A tryptophan on a strand of the target lies beside the site where this 68-residue minibinder is modelled to sit. The target is a peptidase S9 prolyl oligopeptidase catalytic domain-containing protein from a Planctomycetaceae bacterium.

Target sequence: MDWAMNKFKVDTERVYLCGVSGGGHMTMLMSGHHPDRFSAASAWVGISDIASWYRFHTKDGTPTRYAQMILGCFQHPPGHSKAVDADYKDRSPLFHIHRATSLPVDIFAGVNDGHTGSVPVRHSLDPFNRIAKAHGNPQVSEEEIQQLTVDRKLKKPGPTDQGHDADLDREILLRRISGPSRVTIFDGGHESVPAAAINWLSKHRRETRRAESGE

Starting binder: MDFKLVEATTPKLGGKDFDIYTFKSPDLRLIVAYNKETKALVLFFVDNDDDDSDDLIKSWIKSMGLLK

Every structure and effect described here comes from computer prediction, and none has been measured.

At the start, binder residues 41 to 45 pair through backbone hydrogen bonds with the target strand running from R14 to V20. The binder's helix sets W60 against that tryptophan, target W44, and its neighbours. Each step alters the parent, meaning the best design so far.

## Step 1: Strands and helix

What do Y21H, L43I and S63A do together? Predicted binding is essentially unchanged, so the starting design remains the parent. On the binder's second strand, H21 meets target W3, K7 and F8 just as tyrosine did. I43 keeps the strand pairing and adds target L17, while A63 in the helix still rests against target P194. Similar side chains appear to fill similar roles.

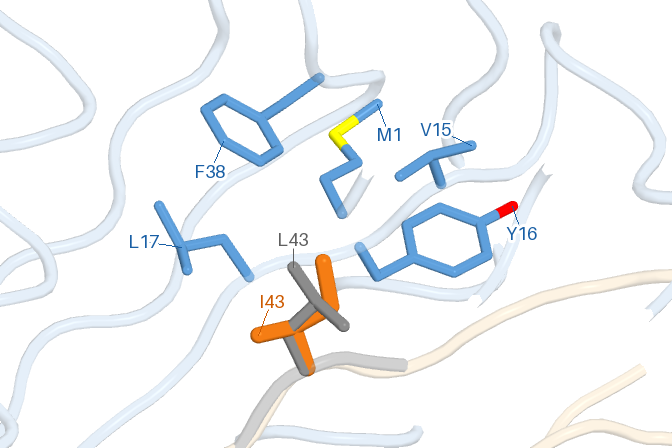
Binder L43I near target M1, Y16 and L17, with the old side chain gray, the new one orange and target residues blue. Dashes in these pictures mark polar contacts in a single prediction; the text counts only contacts that most of the models share.

## Step 2: Charges and a histidine

How does the binder fare with K39E, D47N and L56H? Predicted affinity falls. Despite its reversed charge, E39 keeps its contacts with target K9, V10 and D11. Neutral N47 loses the hydrogen bond to target S21, and H56 in the helix leaves target V20 for S192 and P194. A new hydrogen bond to S192 may not repay those losses.

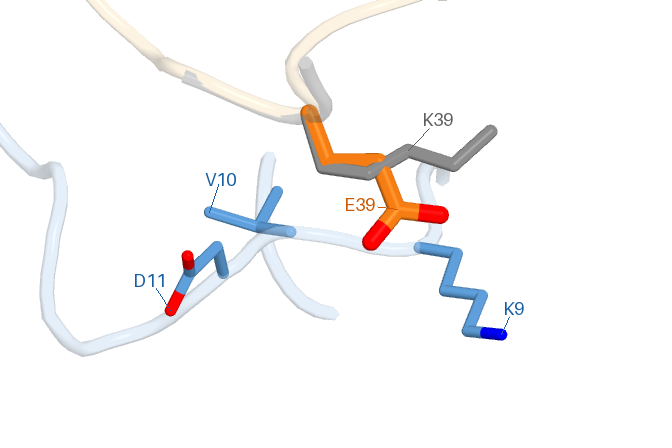
Binder K39E beside target K9, V10 and D11.

## Step 3: Along the pairing strand

What follows from L41K, V46P, D47L and M64Q? Predicted binding is sharply reduced, and the binder shifts on the target. K41 keeps its backbone bonds but trades target A4 and V10 for V15. L47 gives up the hydrogen bonds to target S21 and G22. P46 and Q64 only graze the target, though proline lacks a backbone NH and could distort the strand.

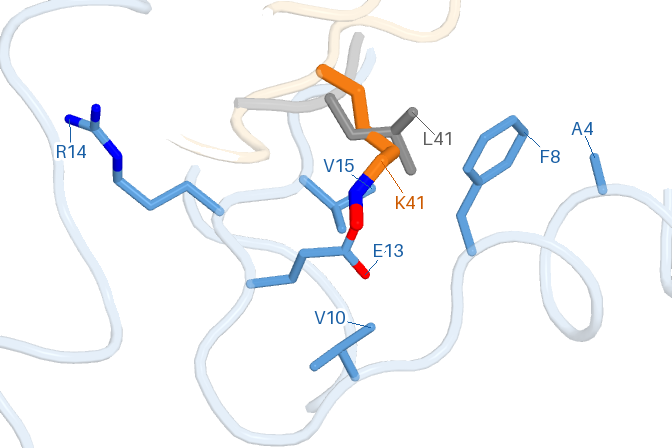
Binder L41K among target A4, V10, R14 and V15.

## Step 4: A hydroxyl, a branch and an acid

Where do Y21F, V42A and S59D lead? They bring a steep fall in predicted affinity. F21 retains the tyrosine's partners, and D59, like serine, only brushes target P194. The clearest change is on the pairing strand, where A42 scarcely reaches target Y16. Valine's branched, strand-favouring side chain may be missed, although its part is not isolated.

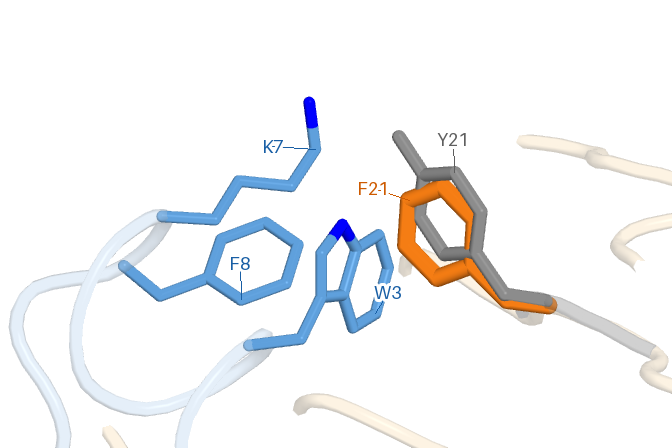
Binder Y21F against target W3, K7 and F8.

## Step 5: Three leucines

What happens with L43I, L56A and L67Y? Predicted binding is greatly reduced. I43 behaves as in step 1, which points toward the other substitutions. A56 is too short to hold target V20. Near the binder's end, Y67 forms hydrogen bonds to target Y16 and R205 but loses I198, and neighbouring K68 loses its backbone bonds to target R14 and S202.

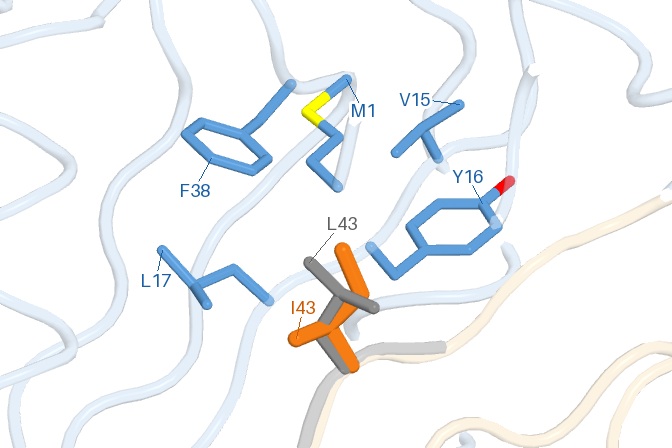
Binder L43I alongside target M1, Y16 and L17.

## Step 6: Larger side chains

What is the effect of L43F, F44R, S59M and S63F? Predicted affinity drops a long way. F43 reaches target A4, V15 and F38, but charged R44 abandons most of the phenylalanine's contact with target C18, G19 and V20. M59 and F63 both meet target I198, while binder W60 loses target V20 and W44. The added bulk may push the helix out of its seat.

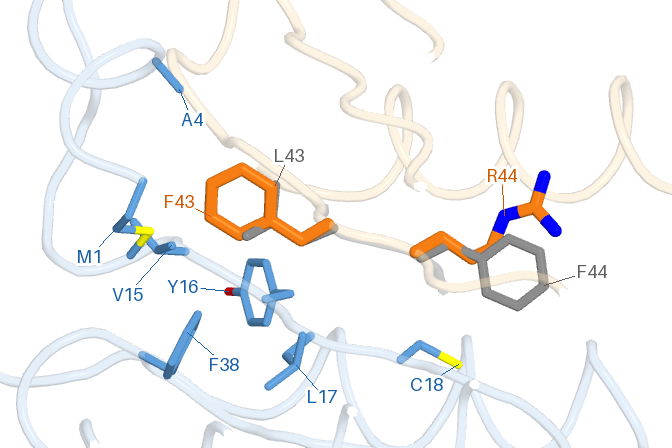
Binder L43F and F44R near target A4, V15, C18 and F38.

## Step 7: The edges of the interface

How do V32L, S59I and M64Y play out? The result is a large reduction in predicted binding. L32, on the third strand, gains target W3, and I59 gains P194, while Y64 stays peripheral. Elsewhere, binder L41, W60 and L66 lose target A4, S192 and A195, respectively. Extra contact at the edges may disturb the fit further in.

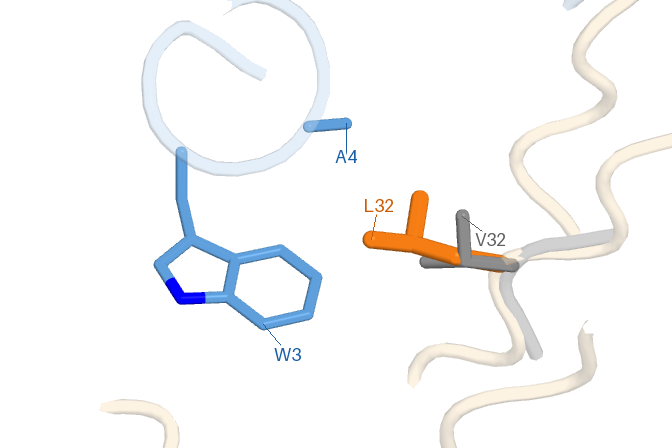
Binder V32L beside target W3 and A4.

## Step 8: The far end of the strand

What comes of F45A, D47E and L56M? Predicted binding is reduced. A45 keeps the backbone pairing and target G23 but loses L17, M26 and M30. E47 preserves the charge, yet with its extra length it no longer forms hydrogen bonds to target S21 and G22. M56 still covers target V20. Positions 45 and 47 are both plausible causes.

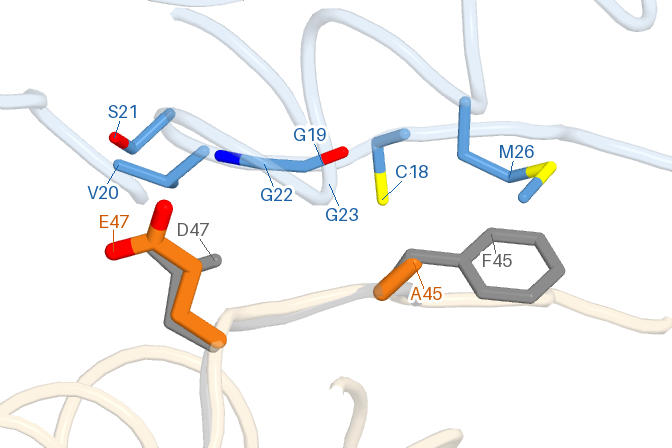
Binder F45A and D47E near target S21, G22, G23 and M26.

## Step 9: Both termini and a valine

What do M1L, V42T and K68Q bring? Predicted affinity falls markedly. L1 still touches target M26, and T42 still touches Y16, though it puts a hydroxyl where valine had a methyl. Q68 keeps the backbone bond to target R14 but loses the one to S202. These modest contact changes do not readily explain so large a fall.

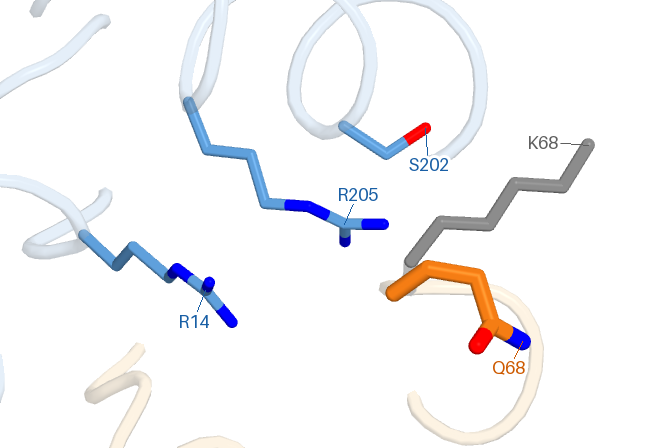
Binder K68Q near target R14, S202 and R205.

## Step 10: Aromatics and their neighbours

What results from Y34F, L43I, F44L and S63A? Predicted binding is improved, and this design becomes the parent. F34 stays against target F8, K9 and V10 without the hydrogen bond to K9's backbone. I43 exchanges target M1 for L17, L44 keeps only C18, and A63 stays on P194. Since I43 and A63 also appear in the neutral step 1, F34 or L44 may matter more, but the contacts offer no clear reason.

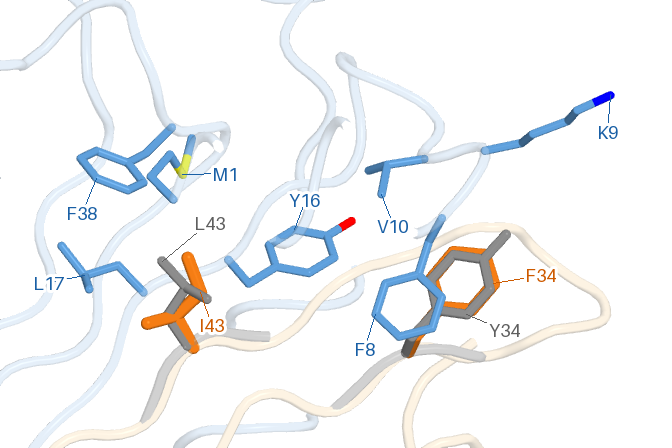
Binder L43I and Y34F with target F8, K9, V10 and L17.

## Step 11: Polar groups on the strands

How does this parent respond to F34Y, L41D and F45S? Predicted affinity rises, and all three substitutions carry forward. D41 loses target A4 but keeps V10. S45 loses target L17 and M30 but keeps G23 and M26. Both retain their backbone bonds. The restored Y34 has no stable contact, and binder V32 moves from target W3 to F8. Lost contacts do not explain the gain, though an acid near target R14 could be favourable.

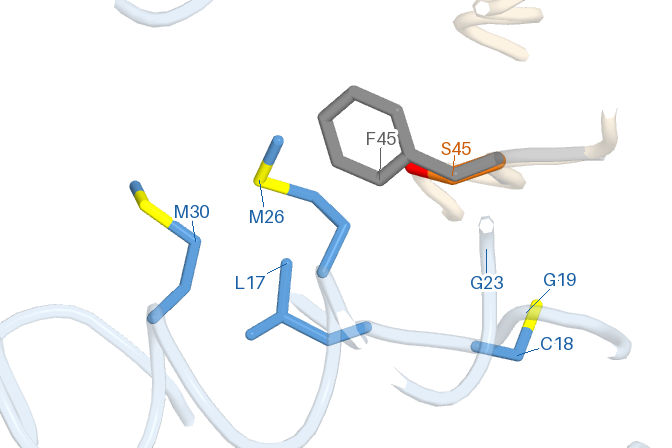
Binder F45S near target L17, G23, M26 and M30.

## Step 12: Peripheral positions

What changes with F3V, Y34A, K39I and S59T? Predicted binding is reduced. V3, in a binder loop, picks up target W3, and T59 settles against P194. A34 makes no lasting contact, and I39 only skims target R14, like the residues they replace. Binder V32 loses target F8, but the cause may also lie within the binder's own fold.

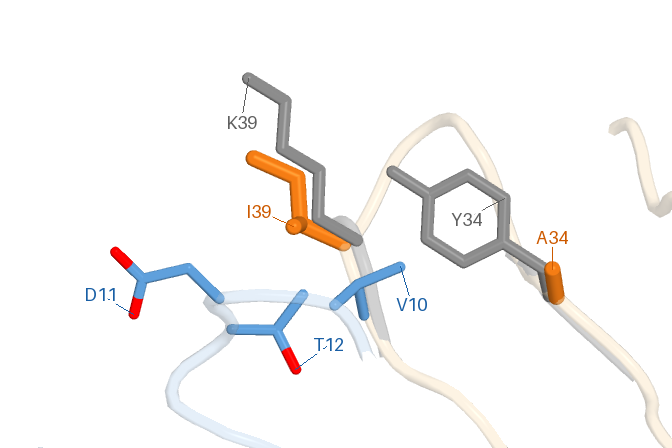
Binder K39I and Y34A near target V10, D11 and T12.

## Step 13: Revisiting the pairing strand

Where do K39N, D41L, I43L and S45F take the design? Predicted affinity falls. N39 forms a backbone bond with target D11, L41 regains A4, and F45 again reaches L17 and M30. L43 loses target L17, and binder V32 loses F8. Much of the starting interface returns, so a broader contact area alone does not seem to help.

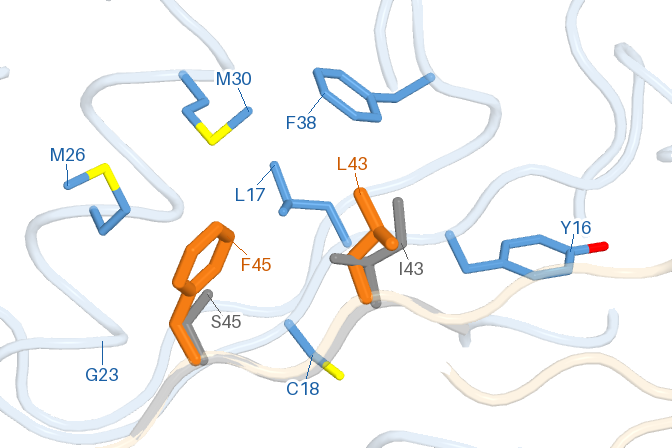
Binder S45F and I43L near target L17, M26 and M30.

## Step 14: The binder's sheet

What about F3N, Y21R, F23L and L30I? Predicted binding is severely reduced, and the model cannot place the binder reliably, so the new contacts are unknown. Of the replaced residues, only F23 lies firmly against the target, at W3. Removing three aromatic rings could weaken that contact or the binder's fold, but this is speculative.

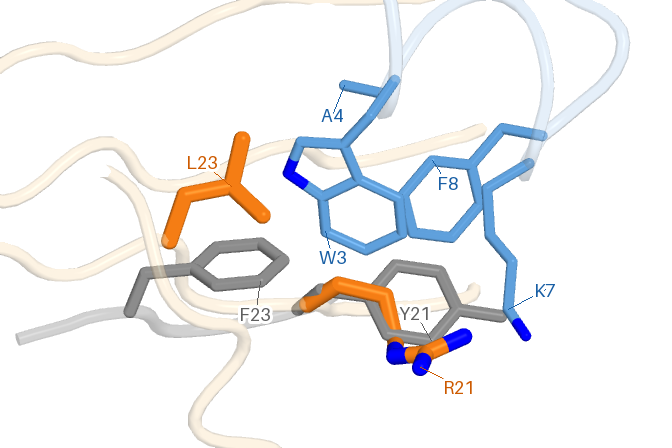
Binder F23L and Y21R with target W3, K7 and F8.

## Step 15: Histidine, leucine and phenylalanine

What do Y21H, D41L and S45F produce? Predicted affinity goes down. H21 engages target W3, K7 and F8, while L41 and F45 recover their wider nonpolar contacts. Binder V32 again loses target F8. Together with step 13, this suggests that D41 and S45 are preferred as a pair, though neither is tested alone.

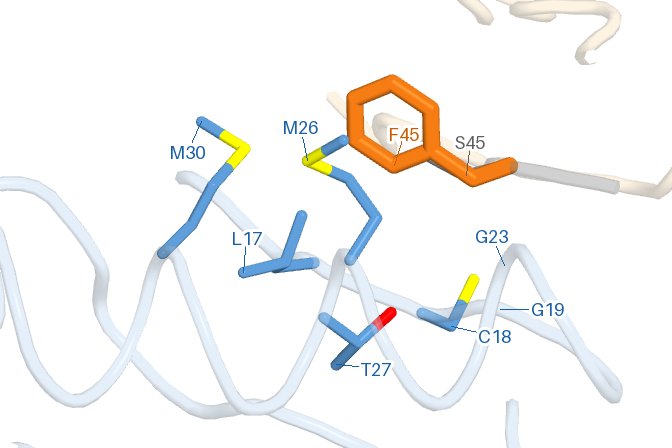
Binder S45F among target L17, G23, M26 and M30.

## What the predictions favor

The best design comes from step 11. It carries L41D, L43I, F44L, F45S and S63A, has a confidently modelled interface, and is predicted to bind better than the start.

Final binder: MDFKLVEATTPKLGGKDFDIYTFKSPDLRLIVAYNKETKADVILSVDNDDDDSDDLIKSWIKAMGLLK

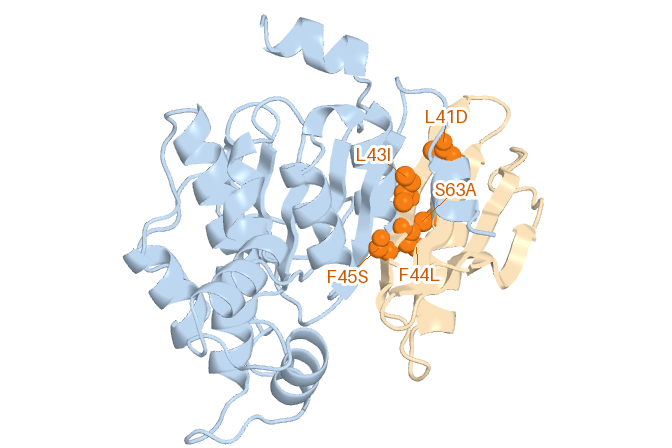
The final complex, with the target pale blue, the binder pale orange and side chains that differ from the start as orange spheres.

The predictions favor backbone pairing from binder positions 41, 43 and 45 to target R14, Y16, C18 and V20. Along that strand they favor acidic D41 with small, polar S45, and nonpolar V42, I43 and L44 against target Y16, L17 and C18. Short, acidic D47 supplies hydrogen bonds to target S21 and G22.

On the helix side, L56 covers target V20, and W60, never substituted, spans C18, V20, W44, P194 and I198. Small residues suit positions 59 and 63, while L67 and K68 hold the binder's end against target Y16, R14 and S202. Across the site, F23 and V32 meet target W3 and F8.

Because substitutions come in groups, the cautions are inferences. The predictions argue against replacing V42, D47 or L56, putting a positive charge at 41 or 44, crowding the helix with bulky residues, or stripping aromatics from the binder's sheet.